Client: The target is an anti-sigma factor antagonist from Terriglobia, possibly just one domain of it: MSVEAKQLDSGIGVVTIAGRLALGGETERLDAAIKGMLAKDVKTFVLDISGLDYVDSSGIGMLVSCLTNAKKAGGELKLVGANPRIKRIFSMTGVDSIMSMYGTMAEATA

The starting binder is a nanobody: QVQLQESGGGLVQPGGSLRLSCAASGTIVSRSIMGWYRQAPGKERELVASIFRTGYTMYAESVEGRFTISRDNVKNTLYLQMNSLKPEDTAMYYCRDLLRGSWGQGTQVTVSS

Folding the sequences together gives this model.
């Protein structure tokens, strides 16, 4: 549904995702936001997914692709705020073993 | 570099079955997220089935109960078993490595009486 991006004073890119992350416009907007910030030499990302209600395998693949792109640039990508349903999907798919997940933005940016 | 080669498509009557194969090289299917997509004429590609490293599978609602995604880790090959085929399943079917973003060239499935 929505993807918003901003850069913190520390240089960390924060991307906020709300609604659905599935094949179509949502995954394309996330991809564009990350690539746009990488082009500005932002390498460390925190994705706020506290508003995420639904993810399919295309959305998961996009999240992992974004992680891979950040790592190639010498940085990292962290997730914040997954609700219980999203956490279960990540556990069943094994995504939680390859992504750093935090409960709060403060924990992810400390 | 990743290479994905689909096979097993063809012409089949409604109610019939086909098994698609995707031979992979340059990637290990058991260590990636693999999926089957399809594209009907004039439509966008849609994800119909995926399999994760853990073996967890996801399906589009339109194919759930009829299609089964699987893999053979020794042969490094992804499969799509398609049962109870309908004319609406007519499409070009693509294998994809979702982590690497790689696509195969596709195999045509046509369901027609």

Where does it sit?

Consultant: The site spans the target's helical residues S57, S58, I60, G61, M62, V64, S65, M92, T93, V95 and I98, plus loop residues L23, D56 and G94. Numbering runs sequentially along each chain, without an antibody scheme. Every structure and outcome here is computed rather than measured. Each round mutates the working design, the best so far, and is judged against it.

Client: Does Y56->N, in CDR2, impair predicted binding?

Consultant: Yes, it does. The tyrosine lies against target M92 and T93, while asparagine yields no reliable model of the complex. The ring's broad surface probably matters there.

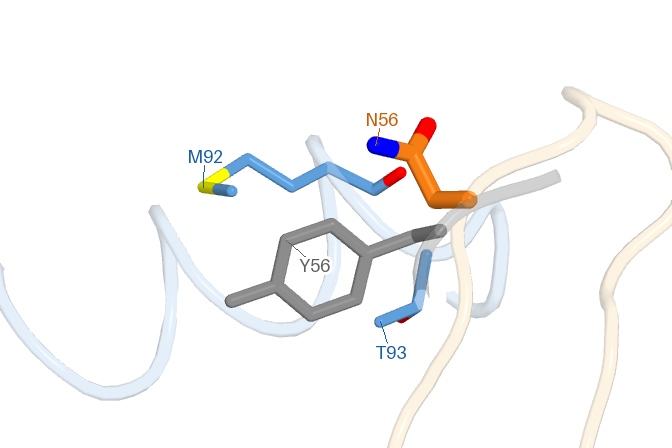
Binder Y56->N beside target M92 and T93, with the old side chain gray, the new one orange and target residues blue. The close-ups each come from a single predicted structure, whose polar contacts are dashed; the description keeps to bonds found in a majority of the models.

Client: T54->S, also in CDR2, would impair recognition. True?

Consultant: True, as predicted. Threonine hydrogen-bonds to the target's M92 backbone and touches its T93. Serine keeps a hydroxyl but its placement is uncertain, suggesting a hydroxyl alone is insufficient.

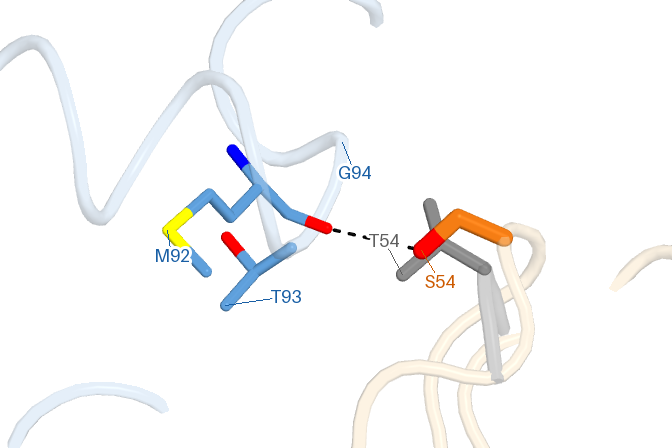
Binder T54->S near target M92, T93 and G94.

Client: Is binding lost with S50->K in CDR2?

Consultant: Yes, predicted binding declines. The serine hydrogen-bonds to target S57. Lysine gives no dependable arrangement, perhaps because a long, charged side chain cannot fit there.

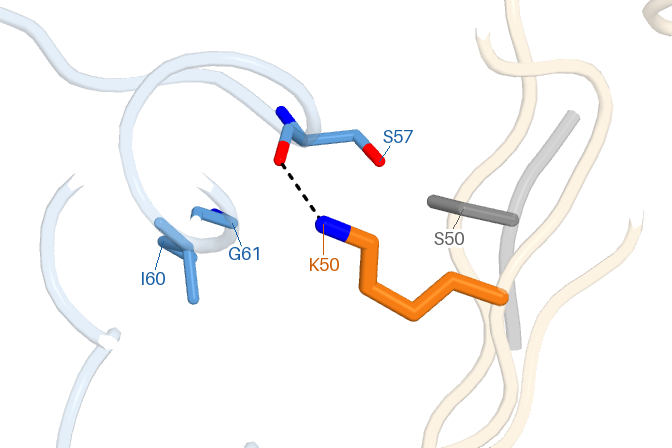
Binder S50->K near target S57, I60 and G61.

Client: Is T54->P predicted to improve on the working design?

Consultant: No, it is roughly equal. Proline gives up threonine's contacts and rests against target G94. Elsewhere, binder M58 reaches target T93, and the backbones of binder L98 and L99 hydrogen-bond to target T68, which may compensate. Threonine stays.

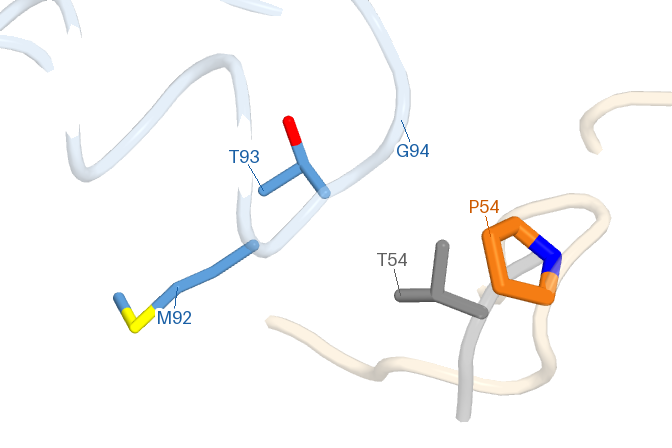
Binder T54->P near target M92, T93 and G94.

Client: By your best estimate, does T54->L strengthen, weaken or preserve binding?

Consultant: Weakens, by this estimate. Leucine is bulkier and cannot make threonine's side-chain bond to the target backbone, though no trustworthy model emerges to confirm either as the cause.

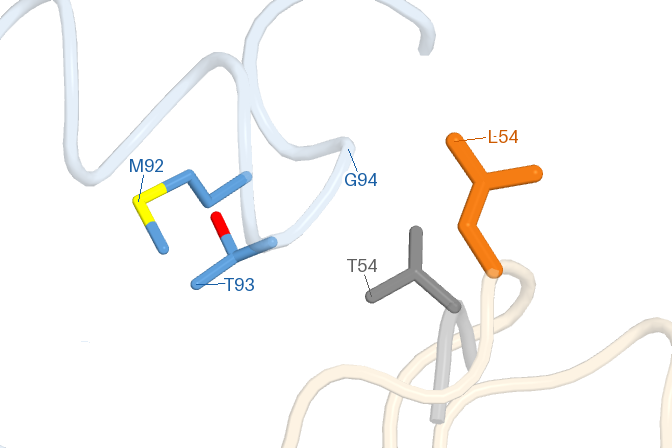
Binder T54->L near target M92, T93 and G94.

Client: Does L99->I, in CDR3, impair binding?

Consultant: No, it improves predicted binding and enters the working design. Isoleucine keeps leucine's nonpolar contact with target V64, and its backbone gains a hydrogen bond to target S65. Branching nearer the backbone may seat the loop better.

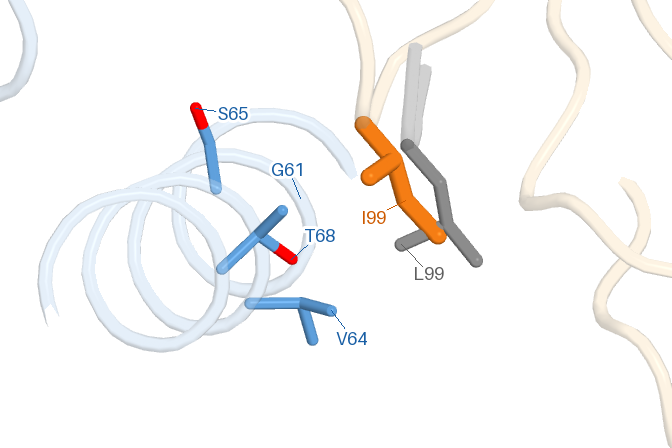
Binder L99->I near target G61, V64, S65 and T68.

Client: T54->V would impair recognition. True?

Consultant: True, and the predicted loss is large. Valine mimics threonine's shape without the hydroxyl that bonds to the target's M92 backbone, and the complex cannot be placed with confidence. Threonine may need both shape and hydroxyl, with rigid proline finding another way to fit.

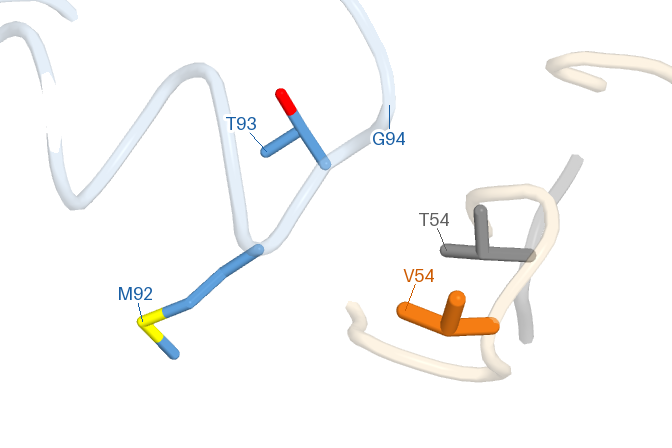
Binder T54->V near target M92, T93 and G94.

Client: Is binding lost with I99->P?

Consultant: No, the prediction is that it's preserved. Proline still meets target V64 but drops the backbone bond to target S65, so that bond appears dispensable. With no clear gain, isoleucine stays.

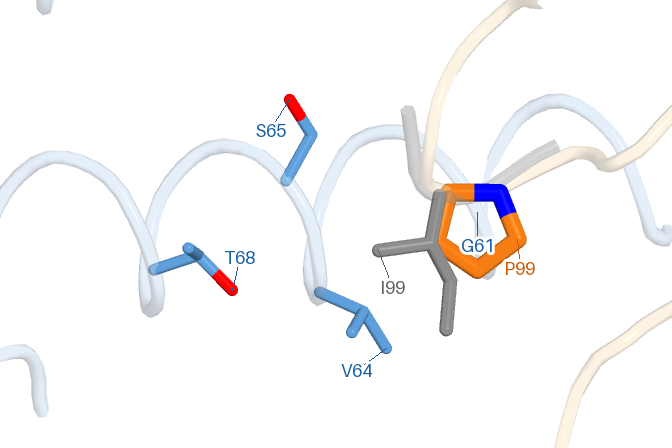
Binder I99->P near target G61, V64, S65 and T68.

Client: Is R53->Y, in CDR2, predicted to be an improvement?

Consultant: Yes, a large one, and it is carried forward. Arginine only grazes target G94 and I98. Tyrosine hydrogen-bonds to the G94 backbone and lies against I98, plausibly suiting a nonpolar patch with an exposed backbone edge. Binder F52 also reaches target V95, and binder T54 shifts its bond from the target's M92 backbone to that of T93.

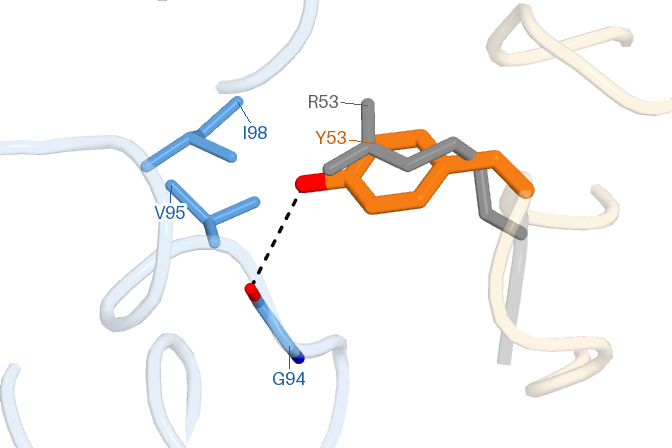
Binder R53->Y near target G94, V95 and I98.

Client: Would you estimate that Y56->H strengthens, weakens or preserves binding?

Consultant: Weakens it greatly, by this estimate. Histidine still contacts target M92 and T93, although binder F52 loses target V95. That hardly explains so large a drop; the smaller, more polar ring may cover the methionine less well.

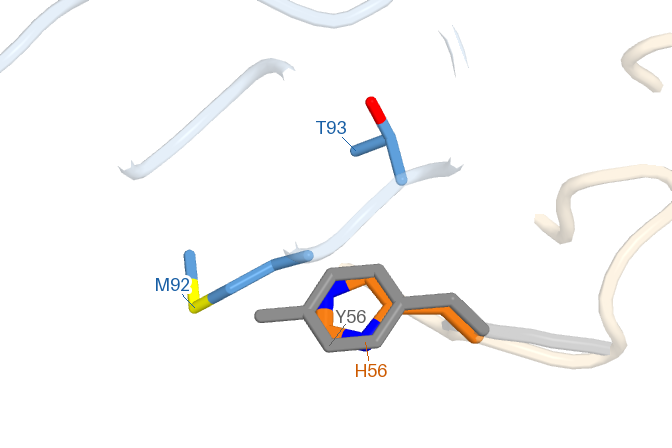
Binder Y56->H beside target M92 and T93.

Client: Does Y56->Q impair binding?

Consultant: Yes, predicted binding is severely impaired, and no convincing complex results. All three replacements suggest that target M92 and T93 prefer a large aromatic face to a smaller polar group.

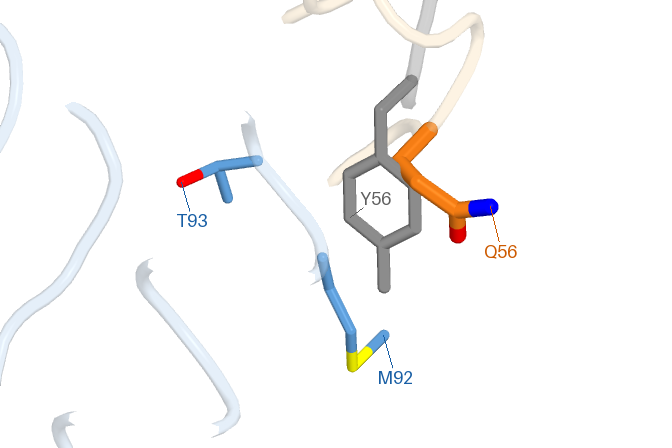
Binder Y56->Q beside target M92 and T93.

Client: I99->S would impair recognition. True?

Consultant: True, with a large predicted loss. Isoleucine contacts target V64 and S65, with a backbone bond to the latter; serine merely brushes these and target G61 and T68. Binder T54 also shifts its bond back to the target's M92 backbone. Since proline is tolerated, the missing nonpolar bulk is the likelier cause.

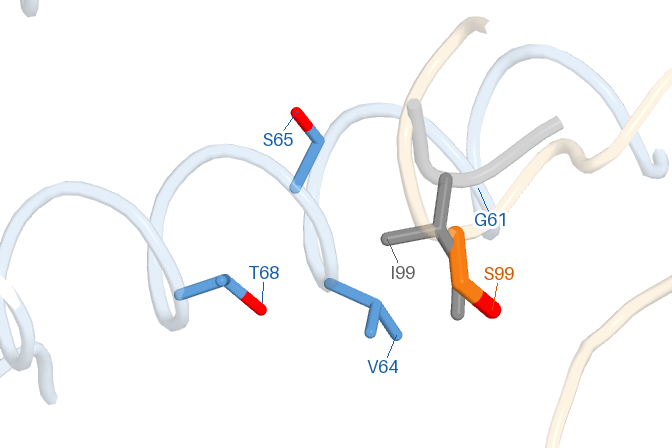
Binder I99->S near target G61, V64, S65 and T68.

Client: Is binding lost with L98->E in CDR3?

Consultant: No, predicted binding rises, and glutamate joins the working design. Leucine simply leans on target S57. Glutamate nestles against target S57 and S58, hydrogen-bonding to S57 and the S58 backbone, donors that should suit a carboxylate. Binder L47 also gains target D56. This apparently outweighs losing binder Y37's bond to target S58, binder I99's bond to target S65, and binder F52's contact with target V95.

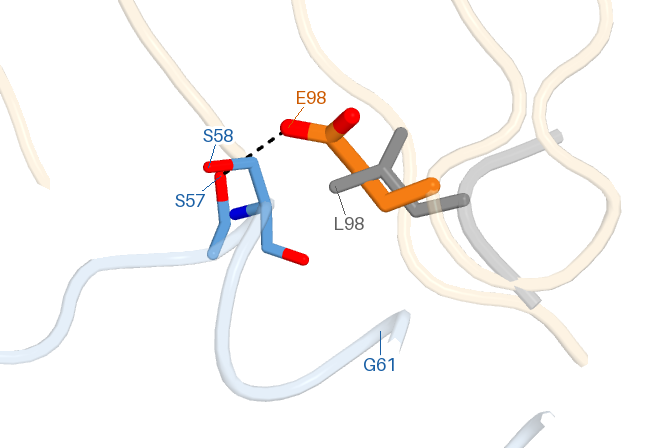
Binder L98->E near target S57, S58 and G61.

Client: Is I33->L, in CDR1, predicted to be an improvement?

Consultant: No, a step backward. Both isomers contact target S57 and I60, so the contacts leave this unexplained. Isoleucine's branching may simply fit more snugly.

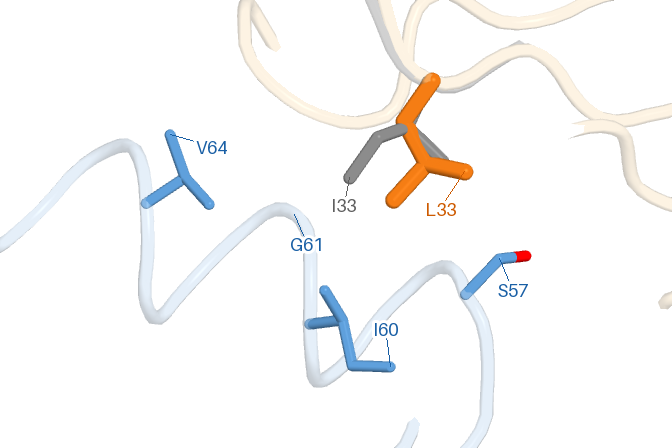
Binder I33->L near target S57, I60, G61 and V64.

Client: What is your estimate for I33->N: stronger, weaker or unchanged?

Consultant: Much weaker, by this estimate. Asparagine loses target S57 and only skims target I60, probably a poor partner for a polar amide. Binder E98 also loses its hold on target S58. Binder Y53 gains a bond to target S97 and binder T54 switches to the target's M92 backbone, without making up the loss.

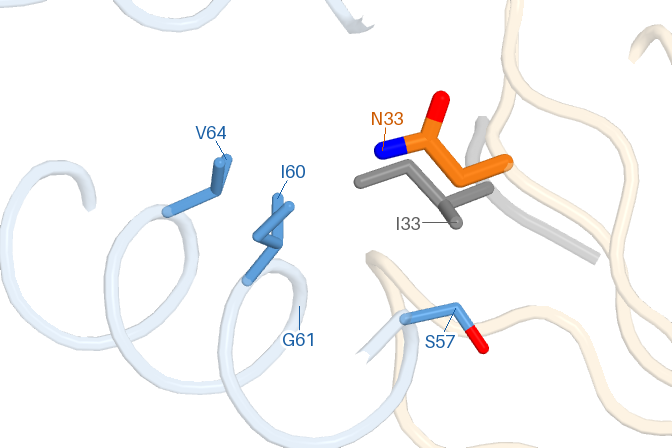
Binder I33->N near target S57, I60, G61 and V64.

Client: Does E98->W impair binding?

Consultant: Yes, predicted binding falls sharply. Tryptophan lies against target I60 and G61, abandoning glutamate's bonds to target S57 and S58. Binder M58 gains target S57, but binder I33, L47 and W103 lose target I60, D56 and L23, respectively. The bulky ring seems to displace the binder.

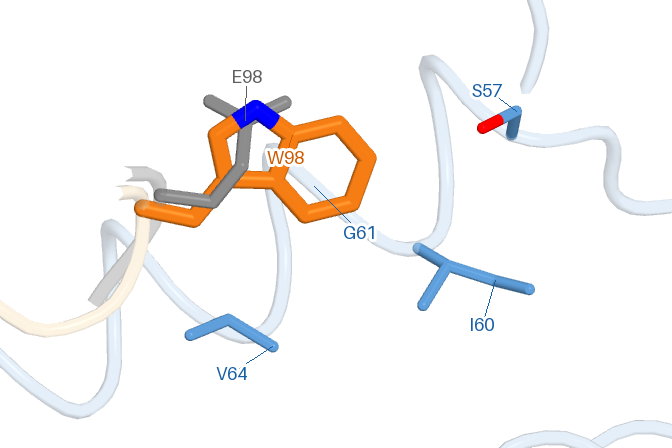
Binder E98->W near target S57, I60, G61 and V64, with the old binder laid onto the new pose.

Client: Which design comes out best overall?

Consultant: The one carrying R53->Y, L98->E and L99->I, which has a confidently modelled interface and is predicted to bind far better than the start: QVQLQESGGGLVQPGGSLRLSCAASGTIVSRSIMGWYRQAPGKERELVASIFYTGYTMYAESVEGRFTISRDNVKNTLYLQMNSLKPEDTAMYYCRDEIRGSWGQGTQVTVSS

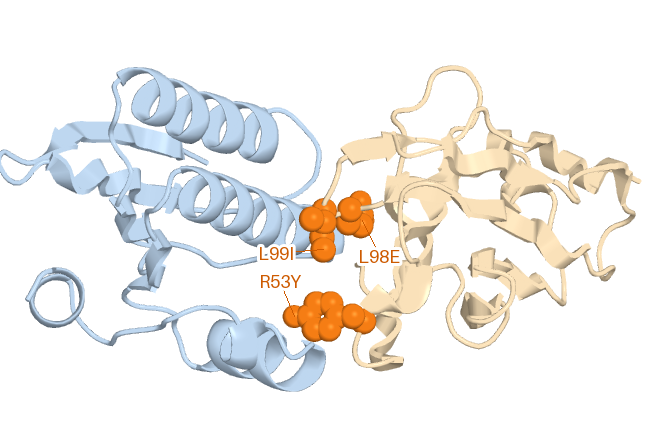
The whole final complex, with the target pale blue, the binder pale orange and side chains that differ from the start as orange spheres.

Client: So what does this target want from a binder?

Consultant: Around target S57 and S58, the predictions favor hydrogen-bonding partners: binder E98 and the small S50. Along target I60 and V64 they favor compact nonpolar side chains, with isoleucine at binder 33 and isoleucine or proline at 99. Over target M92 to G94, they favor tyrosines at binder 53 and 56, flanking a threonine at 54 that bonds to the target backbone, though proline there is about equal in the starting design. Binder F52 contacts target S57, I60 and T93, while framework Y37 and W103 cover target L23 and framework L47 meets target D56, but these positions are untested.

In the binder, the predictions argue against smaller polar residues at 56, lysine at 50, tryptophan at 98, serine at 99, and asparagine or even leucine at 33. They also disfavor serine, valine and leucine at 54, so even a conservative-looking mutation can be costly here.